Fitting a helical minibinder to an EthD domain-containing protein

A binder for this site on an EthD domain-containing protein had to cover nonpolar side chains while accommodating the charged ones around them. Burying hydrocarbon is generally favorable, whereas taking water away from a charge is costly unless a partner replaces it.

Target sequence: MSYKIVAFLAKREGLSMEDFVDYYENRHVPLVLGLPETPNSYVRNYIEPSGDDIEFDVISELRFDDEGAYKRWIAAMFAPNSGIPEDEDQFLDRRRTRSHVVRECPISSVQ

Starting 65-residue minibinder: SQEEDEKLIELFEEALEYYREKIRRLEREIRNGDPDAEEKLEFAELVYAFFEEAYEYWEALAEQQ

Structure prediction before any mutation:
Amino acid sequence: MSYKIVAFLAKREGLSMEDFVDYYENRHVPLVLGLPETPNSYVRNYIEPSGDDIEFDVISELRFDDEGAYKRWIAAMFAPNSGIPEDEDQFLDRRRTRSHVVRECPISSVQ
Amino acid sequence: SQEEDEKLIELFEEALEYYREKIRRLEREIRNGDPDAEEKLEFAELVYAFFEEAYEYWEALAEQQ
């Protein structure tokens, strides 16, 4: 059984989109994947320019075996001296960040 | 396993103590007029609440075993 999180992240004020993507992919993701607990899947969907009211810059999808695995991952992320909260402060606007547990409903392939 | 759950509970206890002390420090910084401390306090309180919920969740699972 899969446990899925969708996170809506906004870049820090004053940071270009190019620098935001570079930091997330090349600095932050390696730190996250170096933790003792990691997601089974970690996909970043950078939002293409579409006009004026963009509330988020990236939609990140994470998968875990179950809720326990997710809670262990969050605990690793925010453990004392993990470095992750400090790294997030470098590139995220935490006030505009939201995440949700979602129920995924894929298309069924039946012939 | 039971051993993994017990180790996780100990880690949550350490994290709760760490964030409790961090919150006390940030509260002092706010009283001393540091405007950046308010945002840091709000985040630290959210993390503390997460570890509090996680501690209760895993402790309840351990009792069922």
């Amino acid at each position: 059984m899969s446990y899925k999180i969708v996170a809506f992240l906004a870049k820090r004020e004053g940071l270009s989109m190019e620098d935001f993507v570079d930091y997330y992919e090349n600095r932050h993701v390696p730190l996250v994947l170096g933790l003792p607990e990691t997601p089974n899947s970690y996909v970043r969907n950078y939002i293409e320019p579409s006009g004026d009211d963009i509330e988020f810059d990236v939609i990140s999808e994470l998968r875990f075996d179950d809720e326990g695995a997710y809670k262990r991952w969050i605990a690793a992320m925010f453990a004392p001296n993990s470095g992750i909260p400090e790294d997030e402060d470098q590139f995220l606007d935490r006030r505009r960040t939201r995440s949700h547990v979602v129920r995924e409903c894929p298309i069924s392939s039946v012939q | 396993s039971q051993e993994e759950d017990e180790k996780l509970i100990e880690l949550f206890e350490e994290a709760l103590e760490y964030y409790r002390e961090k919150i006390r420090r940030l509260e002092r910084e706010i009283r001393n007029g540091d405007p950046d401390a308010e945002e840091k306090l709000e985040f630290a309180e959210l993390v503390y609440a997460f570890f509090e919920e996680a501690y209760e969740y895993w402790e309840a699972l351990a009792e069922q075993q």

All structures and changes in binding described here were computed, and none was checked by experiment.

Two binder helices met the target. The first reached target R72, A75, F78 and P80, while the second ran from target G68 past F78 to R94 and R95. Each step altered the best design so far, called the incumbent. Residues below belong to the binder unless identified as the target's.

The first step combined A15S and A54L, and the variant's affinity was estimated to be higher than that of the starting design. A54 had made no lasting contact, whereas leucine reached target K71 and A75, although F50 lost its contact with that lysine. Serine at position 15 only grazed target A79 and P80, where alanine had rested against the proline. The added nonpolar contact at position 54 was a plausible cause, but the two effects were not separated. Both substitutions entered the incumbent.

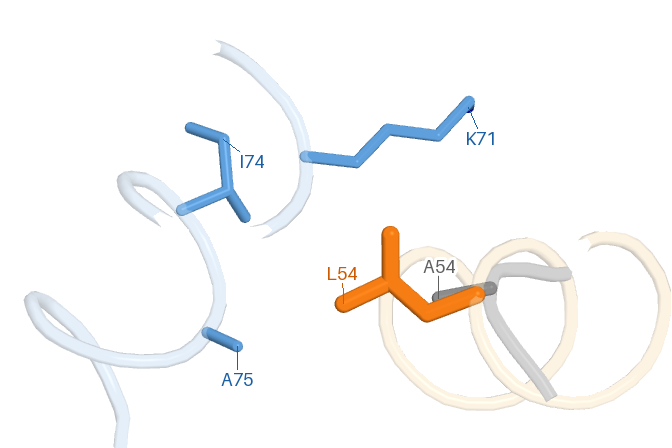
A54L, with the old side chain in gray, the new one in orange, and target K71, I74 and A75 in blue. Throughout, dashed lines are the polar contacts of just the one model drawn; the text goes by what most predictions agree on, which may be fewer bonds.

Where L8Y and F43E were made, predicted affinity fell sharply. Tyrosine kept position 8 against target R72 and added a hydrogen bond to target E37. F43 had lain against target F78, P85 and R94, and glutamate exchanged all that packing for a salt bridge to the arginine. An ion pair was apparently poor compensation for the ring, and the incumbent stood.

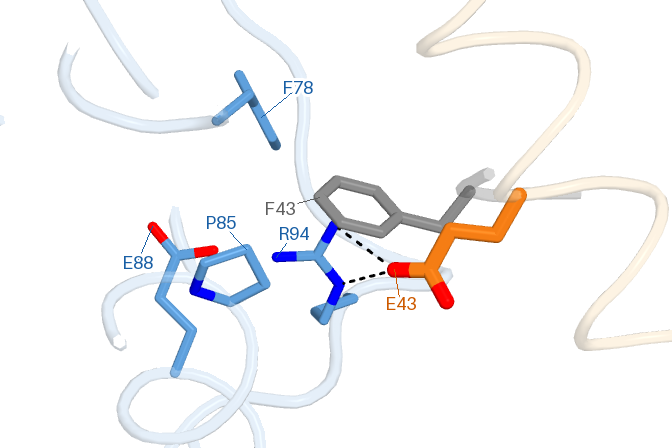
F43E beside target F78, P85, E88 and R94.

Against the incumbent, L8Y with S15M was predicted to lose on binding. Y8 again lay against target R72, and methionine turned a glancing contact with target P80 into packing. These contacts did not explain the loss. Neither substitution was kept.

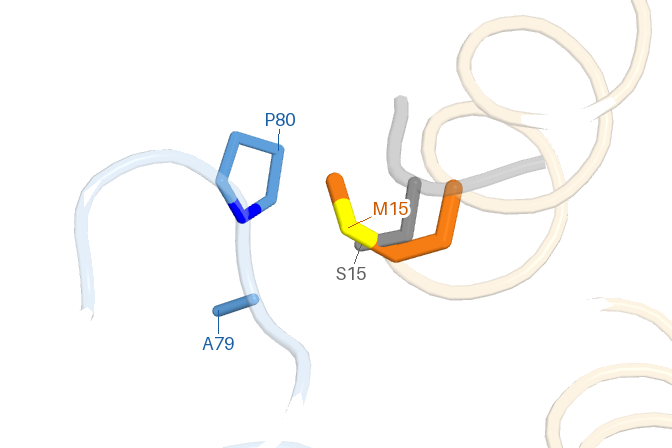
S15M with target A79 and P80.

The next step examined Y18R, E39L and L54V. Modelled binding was greatly diminished, and the variant could not be placed reliably on the target. In the incumbent, Y18 covered target P80, E39 formed a salt bridge with target R95, and L54 met target K71 and A75. Removing a ring, removing a charge and shortening the leucine may have loosened the interface along its length. The variant was discarded.

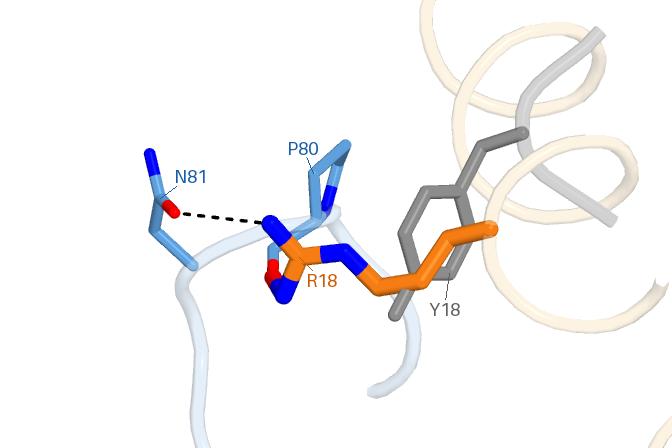
Y18R near target P80 and N81.

For F50L, L54D and Y57M, the computed verdict was strongly destabilizing for binding. No dependable complex emerged, so the incumbent remained. F50 had touched target I74, L54 target K71 and A75, and Y57 the same lysine. Aspartate might seem a natural partner for lysine, but much of that side chain is hydrocarbon, and a short carboxylate there may have lost water without reaching the charge.

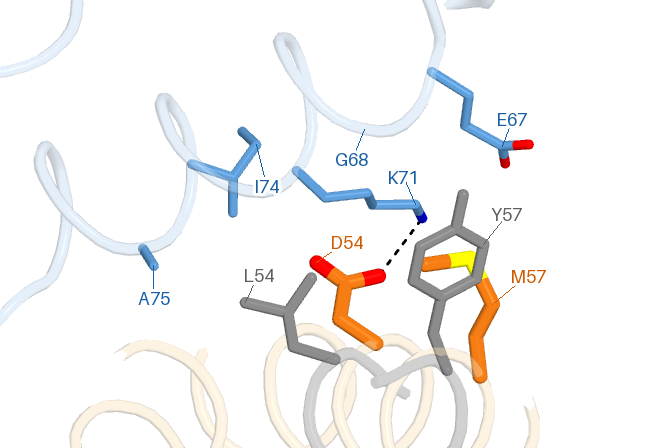
L54D and Y57M with target E67, G68, K71, I74 and A75.

Carrying Y19N and F43A, the binder was expected to bind far worse than the incumbent, and its position became uncertain. Y19 had formed a hydrogen bond to the backbone of target F78, probably beyond the reach of asparagine. Alanine likewise had little with which to fill the space among target F78, P85 and R94. Both substitutions were dropped.

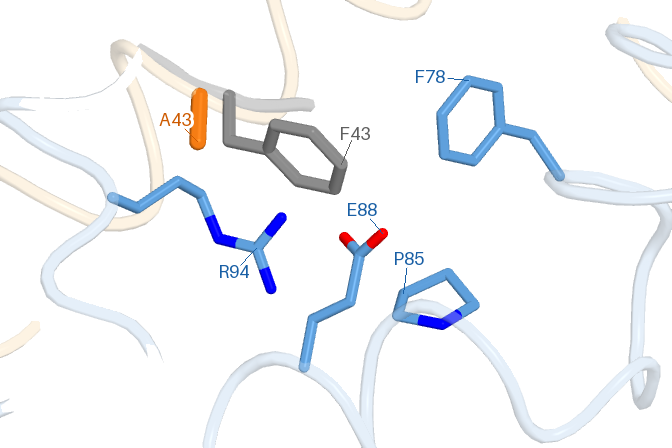
F43A, with the variant laid onto the earlier design's pose, beside target F78, P85, E88 and R94.

The affinity of the D5Y, F51Y and W58Y variant was estimated to be lower than the incumbent's. Position 5 made no sustained contact either way. Y51 retained packing against target A75 and F78 and added hydrogen bonds to the backbone of target A75 and A79. However, Y58 only brushed target G68 and R72, where tryptophan had covered both along with target K71, and L54 lost target A75. Lost packing seemed to outweigh the new bonds, and the incumbent stayed.

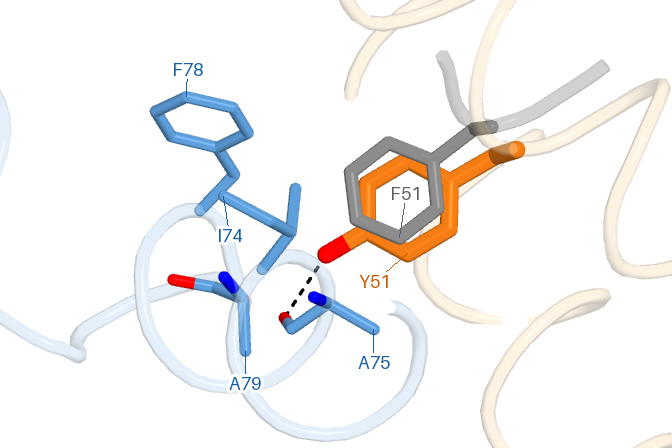
F51Y among target I74, A75, F78 and A79.

With Y19M, E42W and F43Y in place, computed affinity dropped steeply, leaving no trustworthy model of the new contacts. Methionine lacked the hydroxyl that Y19 could offer the backbone of target F78. Tryptophan replaced an acid lying loosely beside target R95, and tyrosine added a polar group to the ring nestled against target F78, P85 and R94. Any of these could have contributed, and none was retained.

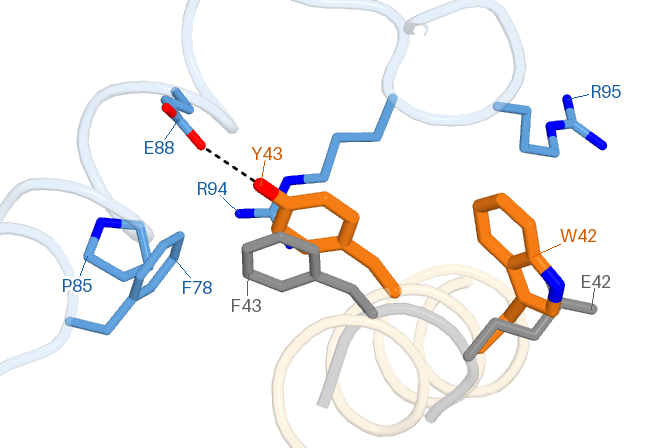
F43Y and E42W with target F78, P85, E88, R94 and R95.

Set against the incumbent, E39L with V47Q lost heavily on predicted binding. E39 had sat near the like charge of target D93, but it had also paired with target R95, which leucine could not do. Glutamine put a polar amide where valine had touched the ring of target F78. Those costs presumably exceeded any relief from repulsion, although the variant's placement was too uncertain to tell. It was set aside.

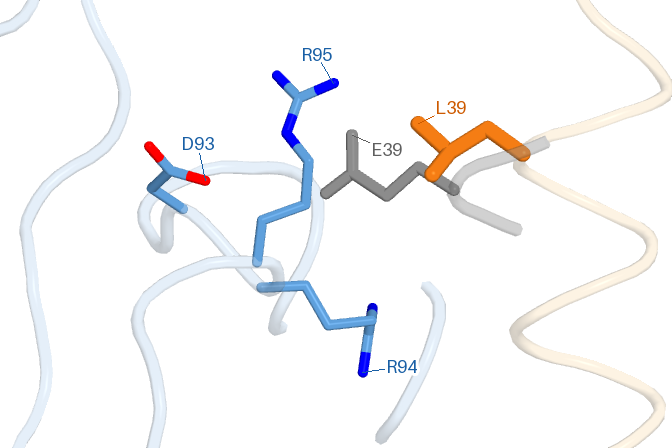
E39L beside target D93, R94 and R95.

Y18M, F50W and F51V were examined next, and binding was predicted to be much diminished. The original rings had met target P80, target I74, and target A75 and F78, respectively. With no credible bound arrangement to inspect, crowding at position 50 and a gap at position 51 remained only possible explanations. The incumbent was unchanged.

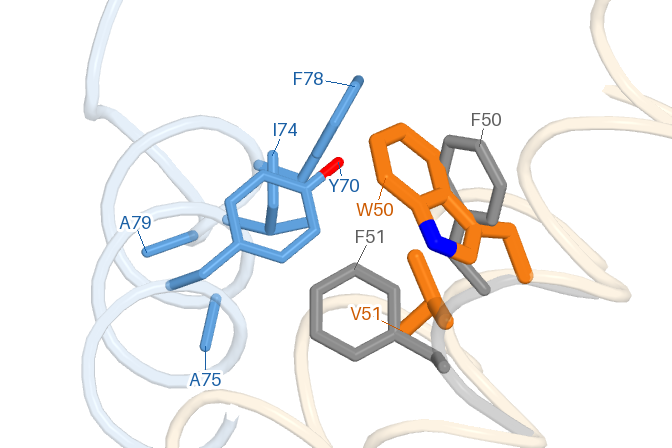
F50W and F51V with target Y70, I74, A75, F78 and A79.

For E14V and F50M, the prediction was stabilizing for binding. Phenylalanine at position 50 had met target I74, whereas methionine reached target F78 as well, perhaps because a flexible chain could follow the surface more closely than a rigid ring. E39 also no longer lay close to target D93. Position 14 had no persistent contact before or after, though an indirect contribution remained possible. This variant became the incumbent.

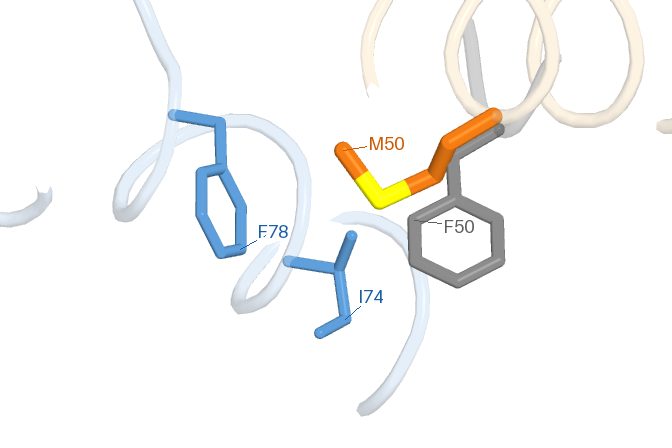
F50M with target I74 and F78.

Bearing Y19W and E52L, the binder was modelled as binding far worse than the incumbent. Tryptophan preserved the hydrogen bond to the backbone of target F78 and added packing on target P85, while position 52 stayed out of steady contact. Elsewhere, K22 paired with target E86 and L54 traded target A75 for I74, but F43 lost target F78 and E39 lost its salt bridge to target R95. The larger ring may have shifted the helices out of their better fit. Neither substitution was carried forward.

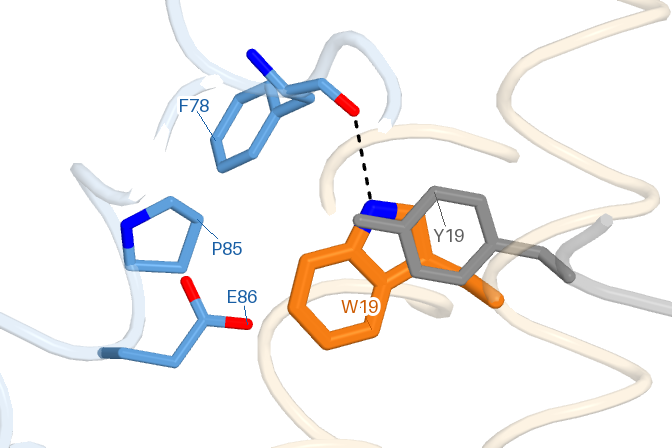
Y19W near target F78, P85 and E86.

The L8Y, F43W and Y57R variant's affinity was estimated to be far below the incumbent's, and its binding geometry was unresolved. L8 had met target R72, and Y57 target E67 and K71. Tryptophan may have been too large for the space among target F78, P85 and R94, while arginine at position 57 could have been repelled by the lysine despite the nearby glutamate. The incumbent held.

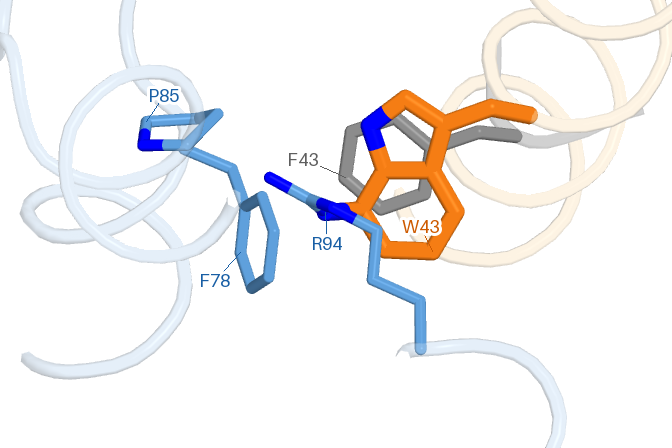
F43W among target F78, P85 and R94.

Where Y19E, E39V and V47Y were made, expected affinity plunged, and no reliable complex was obtained. These substitutions removed the tyrosine bonded to the backbone of target F78 and the acid paired with target R95, and put a bulky ring where valine had fitted against target F78. Lost polar contacts and crowding were both plausible causes. The variant was rejected.

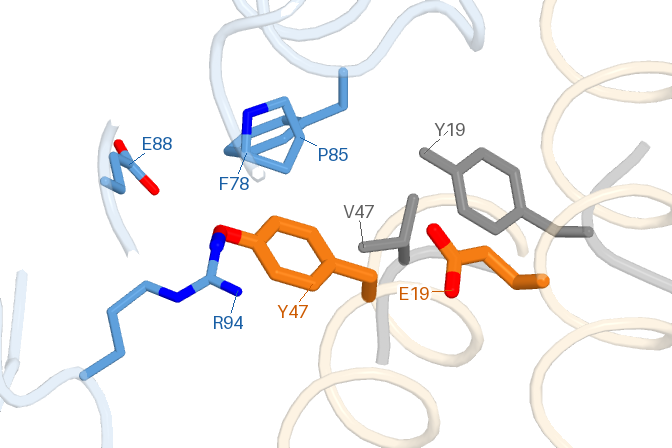
V47Y and Y19E with target F78, P85, E88 and R94.

Against the incumbent, F12L, W58F and A62R together won by a wide margin on predicted binding. Leucine only skimmed target A75, where F12 had packed. F58 kept tryptophan's contacts with target G68, K71 and R72, and position 62 had no lasting contact in either form. The contacts did not account for the gain, and no single substitution could be credited. All three were adopted.

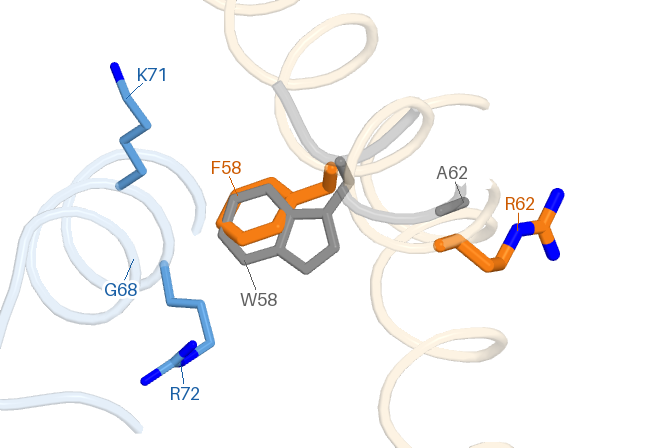
W58F and A62R with target G68, K71 and R72.

A further step examined L11E and E21A, and computed binding was essentially unaffected. Position 11 lost a faint contact with target A79, while position 21 had no steady partner before or after. Both appeared peripheral to binding, and the incumbent was retained.

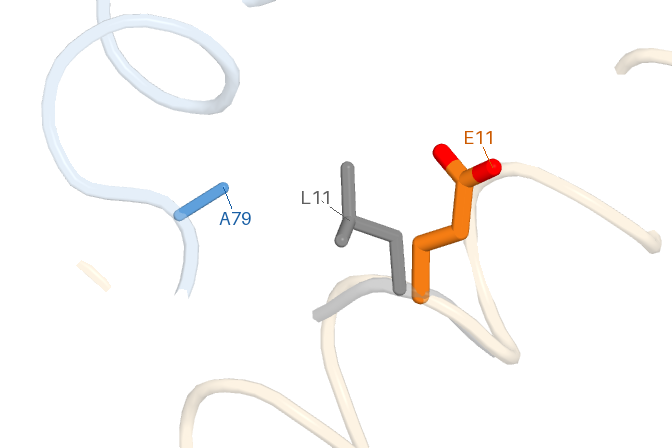
L11E with target A79.

The best design overall thus carried F12L, E14V, A15S, F50M, A54L, W58F and A62R. It was predicted to bind far better than the starting design, with a confidently modelled interface.

Final sequence: SQEEDEKLIELLEVSLEYYREKIRRLEREIRNGDPDAEEKLEFAELVYAMFEELYEYFEALREQQ

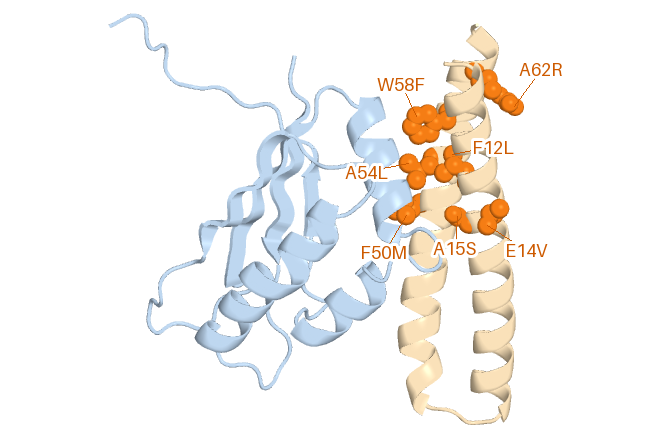
The final complex, with the target in pale blue, the binder in pale orange, and side chains that differ from the start as orange spheres.

The predictions favored a closely fitted nonpolar core around target I74, A75 and F78: phenylalanine at binder positions 43 and 51, compact valine at 47, flexible methionine at 50 and leucine at 54. Beside it, they favored Y18 over target P80 and Y19 donating a hydrogen bond to the backbone of target F78. At one end, the acids E39 and E42 paired with target R95 in the final model. At the other, target K71 and R72 were met by packing, from the rings of Y57 and F58 and the leucines at 8 and 54.

Because substitutions always came in groups, the warnings were inferences from recurring patterns. Every variant that altered Y19, E39, F43 or V47 was predicted to bind far worse, even when one aromatic ring replaced another, as were those that replaced Y18 or Y57 or shortened L54. Tyrosine at position 8 appeared only in losing variants. Overall, the predictions favored keeping charge and excess bulk out of the core, and preserving established packing over trading it for a new hydrogen bond or salt bridge.